Fitting a minibinder to a META domain protein

The binder studied here covers a patch of the META domain-containing protein from Cruoricaptor ignavus where strands, a helix and loops meet. The strands present mostly nonpolar side chains, the helix mixes charged and nonpolar ones, and one loop carries a tryptophan between two aspartates.

Target sequence: MHTAIFPIKFKRLAKIFTILSLITSTAFTKSCTSVPIEATKLSRQWFLVEFEHYPKDFFAKNKIQLDLSPAKNQPRFSAFDGCNQLYFNAKAKNRTTIKFTDFRTGTQFCSGSFGEEFLQFLRQAKTYKTEGHTLILYDGNGRAMKFVAADWD

Starting binder, a helical design of 92 residues: DAEYERARLDFYHMAAVVDEANAADSMPRLERLGRQILEILQRRAREGPSSGAAAAEAARDRRDFLNALDHVIEEVPDRSPELREIRREVLQ

A model of the two together, with the target as the first chain:
């Protein structure tokens, strides 16, 4: 059904395009192991709404959030664990894999264990799924965190 | 601006988690935040948008608020009479 758009009678032009295509193709194959978050549907602000046996209103009362939206004046993504701000890098791969690295956390003393659980889950996160306004993160150990987008669109 | 953004985030997060089990505790705050958001949106509408981009943003903010109100009303219909009133005022 597809016809060739580049006829042979343009040899000079085809030779130049061939060289540029090879160079471009080589560069793409070398750099295509992961993608920046900004190029994915992950690039939003996310409210935590479901994790383990915590009551759902716990997350809203404590404002538990994962912010993967583009930061205009900072180099890292962020999250709030109800007590401390977390900062980290994130990359996605193959529309299914996510990795959070290079964590920096606040040092406020916090009661309860949720902050440690949240950080450890993010350290262990392996895959993700987006559907409409929802995000689910999976740690590969049978646990999941479900988020909804903060922009109710 | 900062007051609106905080109220919006708190409202939308609580709307996302509200259910029959938590409604007694959650609904008073949803009602207060909903009234606060309604007042801000109505004030902005009276002032009018300064540009086409501002008009598009205002329309999106109104639509998002209506969607969140509808979600809460669907989740806890017997506890949502005040949110139904707020919704009616948004549509006027």
């Amino acid at each position: 059904m597809h016809t060739a758009i580049f006829p042979i009678k343009f040899k000079r032009l085809a030779k130049i395009f061939t060289i540029l295509s090879l160079i471009t193709s080589t560069a793409f194959t070398k750099s295509c192991t992961s993608v920046p978050i900004e190029a994915t549907k992950l690039s939003r602000q996310w409210f935590l709404v479901e994790f383990e046996h915590y009551p759902k209103d716990f997350f809203a009362k404590n404002k538990i959030q994962l912010d993967l939206s583009p930061a205009k004046n900072q180099p890292r993504f962020s999250a709030f664990d109800g007590c401390n701000q977390l900062y980290f890098n994130a990359k996605a791969k193959n529309r299914t894999t996510i990795k959070f690295t290079d964590f920096r956390t606040g040092t406020q003393f916090c009661s309860g264990s949720f902050g440690e659980e949240f950080l450890q889950f993010l350290r262990q996160a392996k895959t993700y799924k987006t559907e409409g306004h929802t995000l689910i993160l999976y740690d590969g150990n049978g646990r999941a965190m479900k988020f909804v987008a903060a922009d109710w669109d | 601006d900062a007051e609106y953004e905080r109220a919006r985030l708190d409202f939308y997060h609580m709307a996302a988690v509200v259910d029959e089990a938590n409604a007694a505790d959650s609904m008073p705050r949803l009602e207060r935040l909903g009234r606060q958001i309604l007042e801000i949106l109505q004030r902005r509408a009276r002032e009018g948008p300064s540009s086409g981009a501002a008009a598009a943003e205002a329309a999106r903010d109104r639509r998002d608020f209506l969607n969140a109100l509808d979600h809460v009303i669907e989740e806890v219909p017997d506890r949502s009479p005040e949110l139904r009133e707020i919704r009616r005022e948004v549509l006027q």

All structures and binding effects described here are computational estimates that only experiments could confirm. Each mutant is made from the template, the best design so far, and compared with it. An edit is carried forward only if its mutant ranks better.

His13, on the binder's first helix, touches the target's Phe47, Phe59, Ala60, Lys63 and Ile64 and hydrogen-bonds to the backbone of Leu48. What does H13M do?

Prediction: The mutant ranks far worse, and no reliable bound structure emerges. Methionine offers nonpolar bulk but probably cannot replace a ring that both fills this site and makes a hydrogen bond.

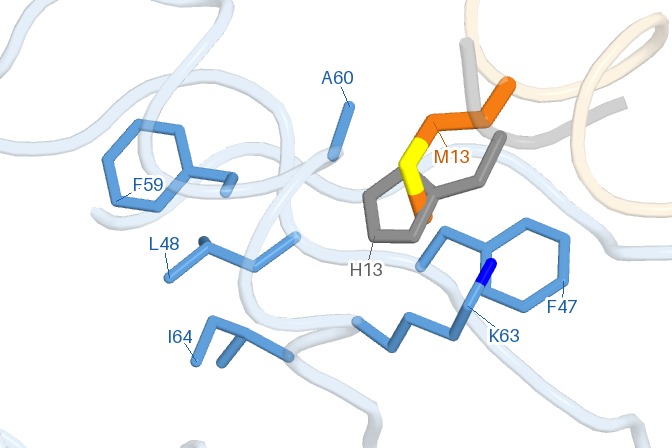
H13M, with the old side chain gray, the new one orange, and target residues Phe47, Leu48, Phe59, Ala60, Lys63 and Ile64 blue. Dashes in these pictures mark polar contacts in a single prediction; only those that persist from model to model count as bonds in the text.

Next along the helix, binder Tyr12 rests against the target's Phe47 and Trp152. How does Y12D fare?

Prediction: It is strongly disfavored by the calculation, and the binder's placement becomes uncertain. A short, charged aspartate is likely a poor substitute for a broad ring beside two aromatic partners.

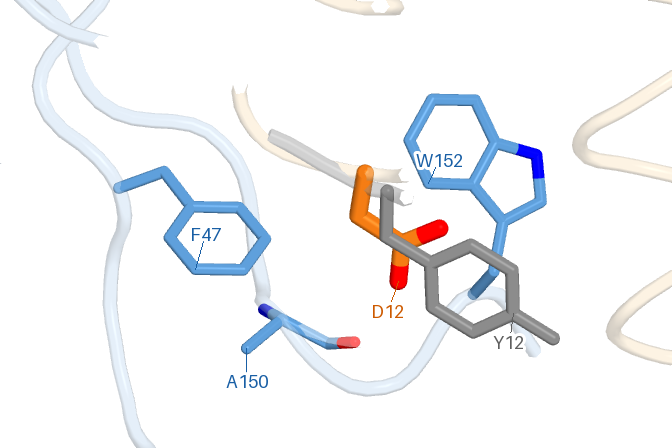
Y12D overlaid on the template's pose, with target Phe47, Ala150 and Trp152.

H13R puts arginine in place of the binder histidine that lies against target Phe47 and bonds to the Leu48 backbone. Where does this mutant rank?

Prediction: It ranks far worse, with no dependable complex to inspect. Arginine can donate hydrogen bonds, so the site appears to depend on histidine's compact shape as well. A positive charge near target Lys63 may add to the cost.

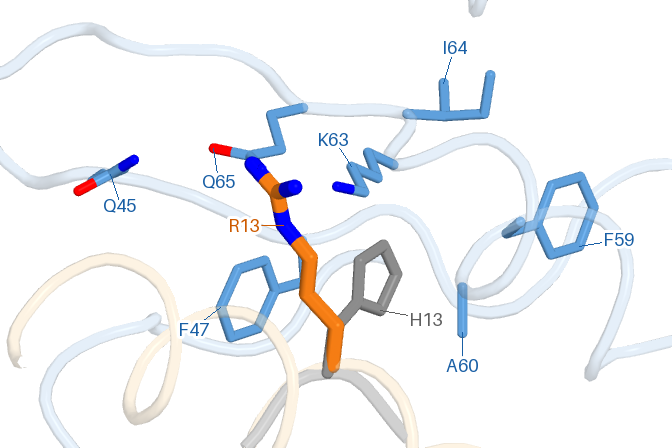
H13R overlaid on the template's pose, with target residues including Phe47, Lys63 and Gln65.

Binder Arg8, earlier in the first helix, hydrogen-bonds to the backbone of target Ala150. What follows from R8Y?

Prediction: The calculation heavily disfavors it and cannot place the binder with confidence. The stiffer tyrosine presumably fails to reach the loop backbone as a long, flexible arginine does.

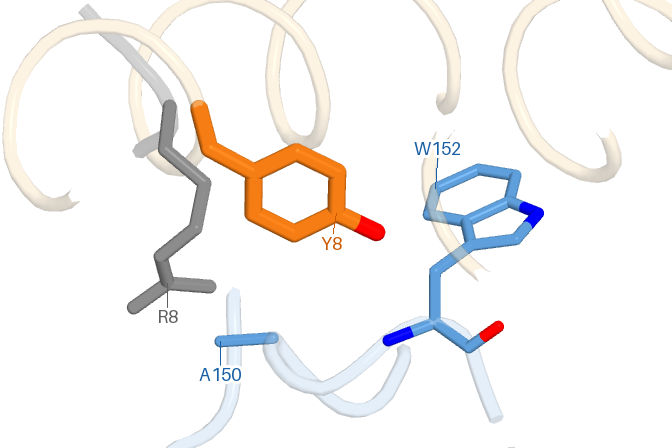
R8Y overlaid on the template's pose, beside target Ala150 and Trp152.

Binder Val17, later in the same helix, sits against target Val49 and Lys56. How does V17Y compare?

Prediction: It ranks worse. Tyrosine keeps both partners, adds target Phe47, Leu48, Phe59 and Ala60, and hydrogen-bonds to the Leu48 backbone. However, binder Leu9 and Tyr12 lose touch with Phe47, and binder Asp10 loses its salt bridge to target Lys63. The large ring seems to gain its contacts by displacing the rest of the helix.

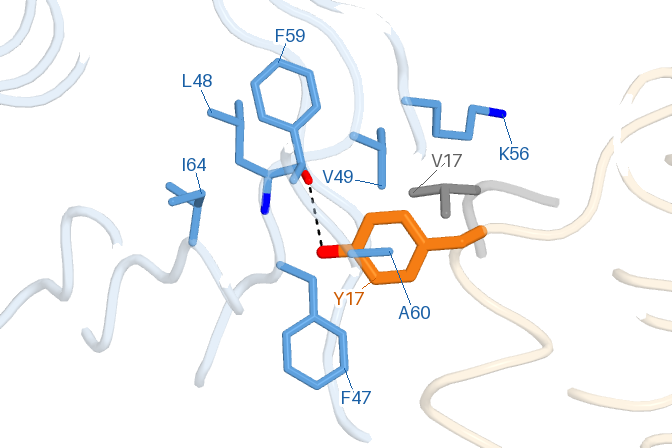
V17Y among target residues including Phe47, Leu48, Val49 and Lys56.

In the template, Asp10 of the binder's first helix pairs with target Lys63. What is the effect of D10S?

Prediction: This mutant ranks far worse and has no trustworthy pose. Serine is polar but uncharged, which suggests that the salt bridge itself matters.

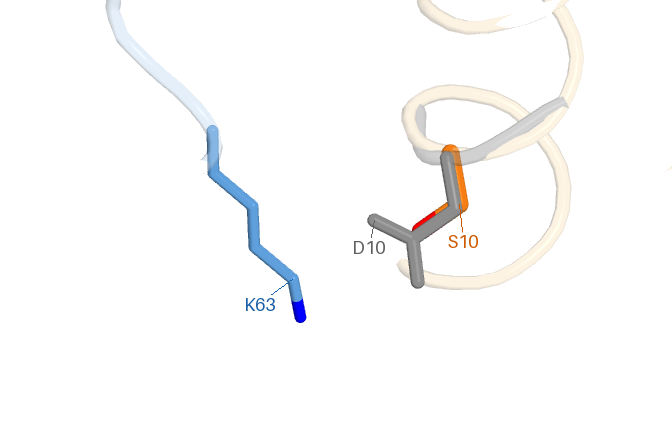
D10S overlaid on the template's pose, next to target Lys63.

H13I brings a branched side chain to the spot where binder histidine meets target Phe47, Phe59 and the Leu48 backbone. What happens?

Prediction: The edit is strongly disfavored, leaving the binding geometry unresolved. Isoleucine's side chain cannot hydrogen-bond. Together with methionine and arginine, it points to a site that needs shape and polarity at once.

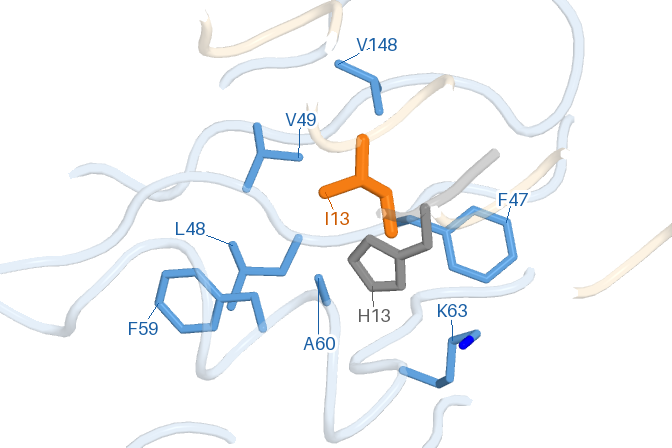
H13I among target residues including Phe47, Leu48, Phe59 and Val148.

Binder Ala16, in the first helix, touches target Trp152. What comes of removing its methyl group with A16G?

Prediction: The mutant ranks better and becomes the template. Gly16 only grazes target Val49, Val148 and Trp152. Binder Val17 gains contact with target Ala60, while binder Tyr12 and His13 lose target Phe47 and Phe59, respectively. Glycine usually destabilizes helices, but the freed space may let this one settle more comfortably on the target.

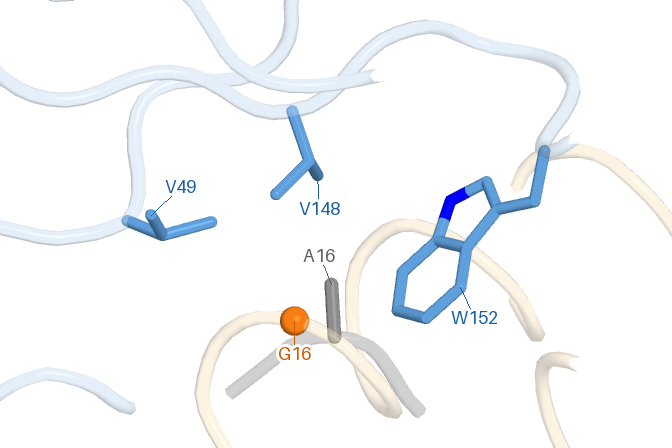
A16G with target Val49, Val148 and Trp152.

With Gly16 in place, D10Y replaces the binder aspartate that pairs with target Lys63. How does tyrosine do here?

Prediction: It ranks far worse, and the complex cannot be modelled reliably. A small neutral residue and a large one have now both fared badly, so the lost negative charge is the likely common cause.

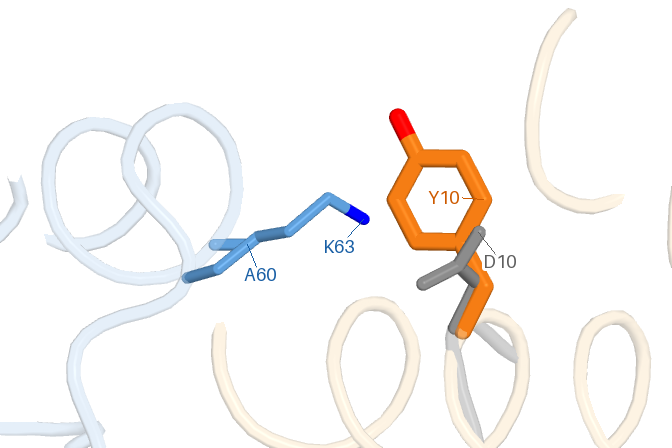
D10Y overlaid on the template's pose, near target Ala60 and Lys63.

Binder Leu9, also in the first helix, leans on target Phe47. What does L9E bring?

Prediction: It is heavily disfavored by the calculation, with no clear bound arrangement. Holding a carboxylate against a nonpolar ring probably costs it favorable interactions with water.

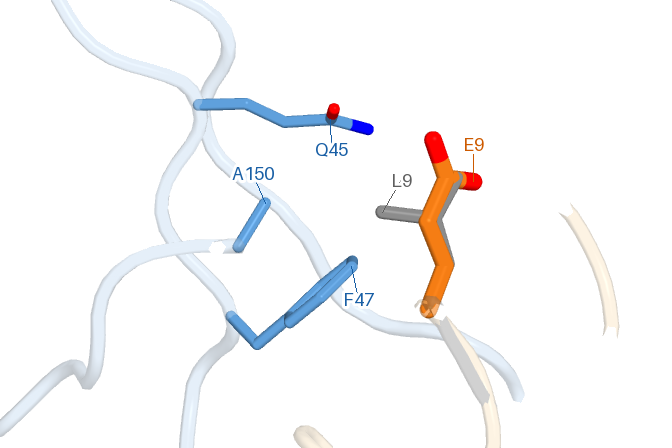
L9E overlaid on the template's pose, with target Gln45, Phe47 and Ala150.

On the binder's third helix, His71 lies against target Trp152. How does H71F rank?

Prediction: It ranks worse. Phenylalanine still touches Trp152, so the contacts do not explain the difference.

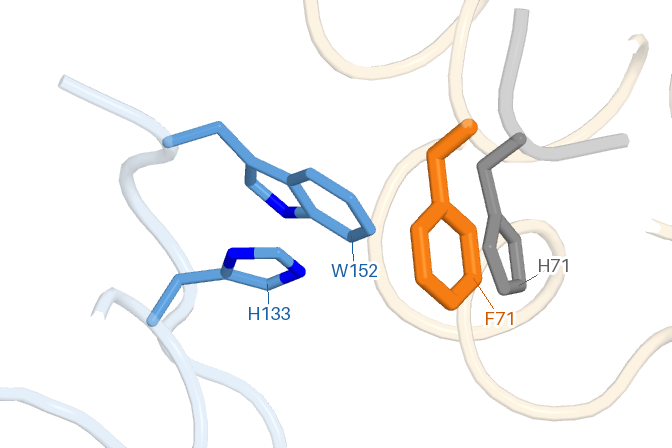
H71F with target His133 and Trp152.

Asn22, on the binder's second helix, touches target Asp57. What is the result of N22K?

Prediction: The mutant ranks far worse, and its position on the target is uncertain. Lysine might have been expected to pair with Asp57, and the contacts offer no clear reason for the loss. A nearby opposite charge does not guarantee a gain.

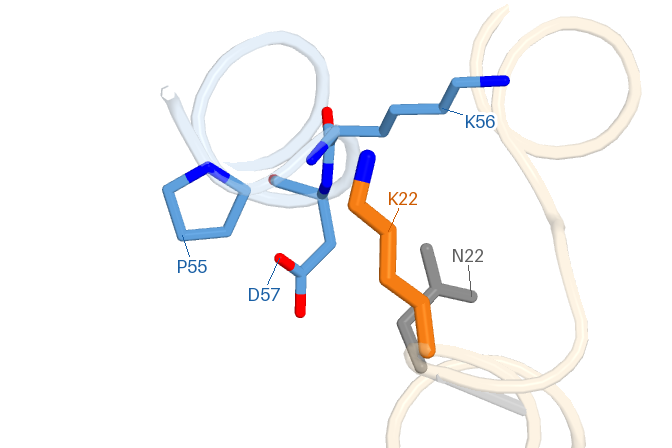
N22K overlaid on the template's pose, by target Pro55, Lys56 and Asp57.

L9M exchanges the binder leucine resting on target Phe47 for methionine. How does the calculation treat it?

Prediction: It is favored, and Met9 joins Gly16 in the template. The Phe47 contact remains. Unlike glutamate, methionine keeps the position nonpolar, and its flexible chain may fit the ring better than branched leucine does.

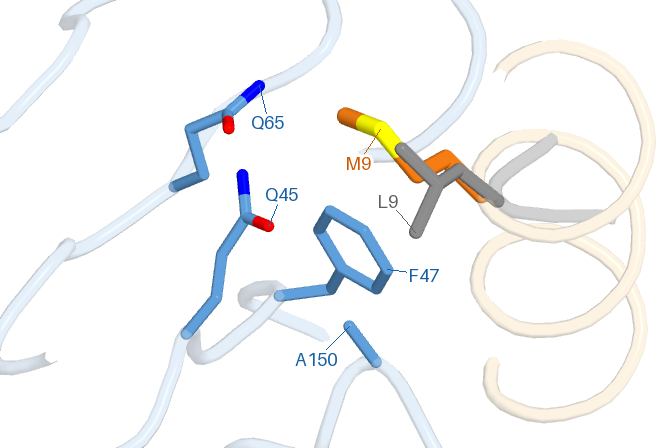
L9M with target Gln45, Phe47, Gln65 and Ala150.

Binder Asp64, in the third helix, touches target Trp152 and Asp153, hydrogen-bonds to the Asp153 backbone, and lies near the charges of Asp151 and Asp153. What does D64G do?

Prediction: The mutant ranks far better and becomes the template. Gly64 makes only faint contact with those three residues, while binder Tyr12 gains contact with target Ala150. Relief of charge repulsion probably outweighs the lost hydrogen bond and packing, though extra room for the loop may also help.

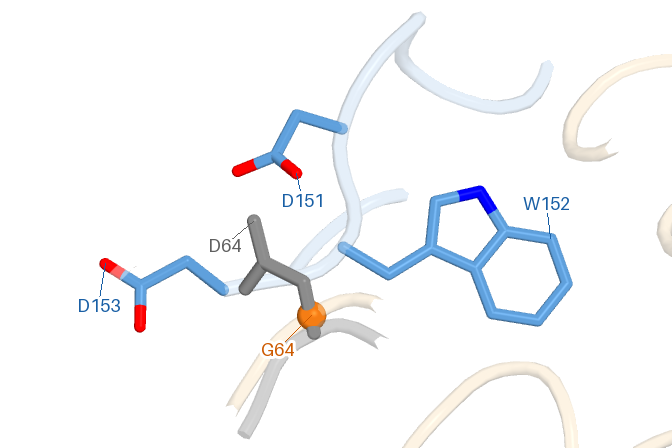
D64G beside target Asp151, Trp152 and Asp153.

Binder Val17 now touches target Val49, Lys56, Asp57 and Ala60. Where does V17Q stand?

Prediction: It is strongly disfavored and yields no convincing pose. Glutamine and tyrosine are both larger and more polar than valine, suggesting that this spot suits a compact nonpolar side chain.

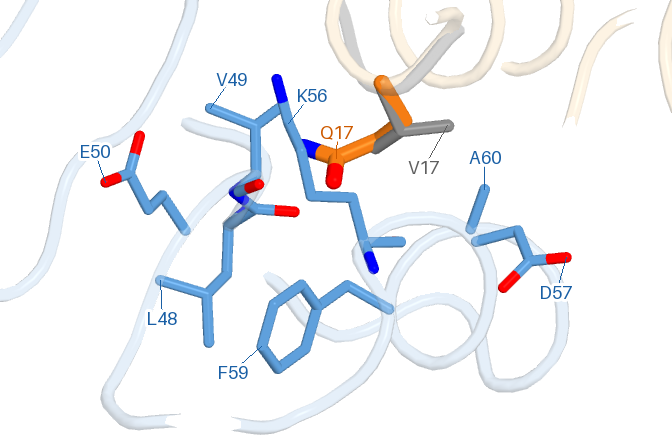
V17Q overlaid on the template's pose, with target residues including Val49, Lys56, Asp57 and Ala60.

The best design overall carries A16G, L9M and D64G. It ranks far better than the starting binder, and its interface is predicted with confidence.

Final sequence: DAEYERARMDFYHMAGVVDEANAADSMPRLERLGRQILEILQRRAREGPSSGAAAAEAARDRRGFLNALDHVIEEVPDRSPELREIRREVLQ

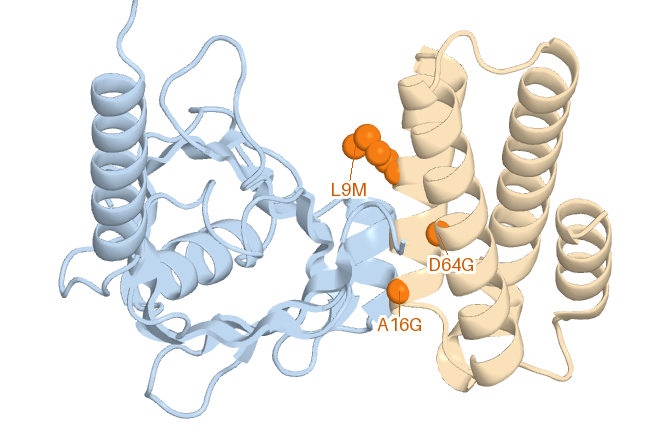
The whole final complex, with the target pale blue, the binder pale orange and the side chains that differ from the start as orange spheres.

Against this target, the predictions favor a binder anchored by its first helix. His13 combines close packing with a hydrogen bond to the target's Leu48 backbone, Asp10 supplies a negative charge for target Lys63, and Arg8 reaches the backbone of target Ala150. Aromatic Tyr12 lies on the target's Trp152 loop and, in the final design, hydrogen-bonds to Asp151. Binder position 9 does best with a flexible nonpolar residue against target Phe47, and position 17 with a compact one against target Val49. On the other binder helices, Asn22 and His71 are each preferred to the one alternative tried.

The predictions also favor leaving room around target Trp152, with glycine at binder positions 16 and 64. They argue against an acid at position 64 facing the target's aspartates, an acid at 9 or 12 beside its aromatic rings, larger or more polar residues at 17, and giving up the polar anchors at 8, 10 and 13.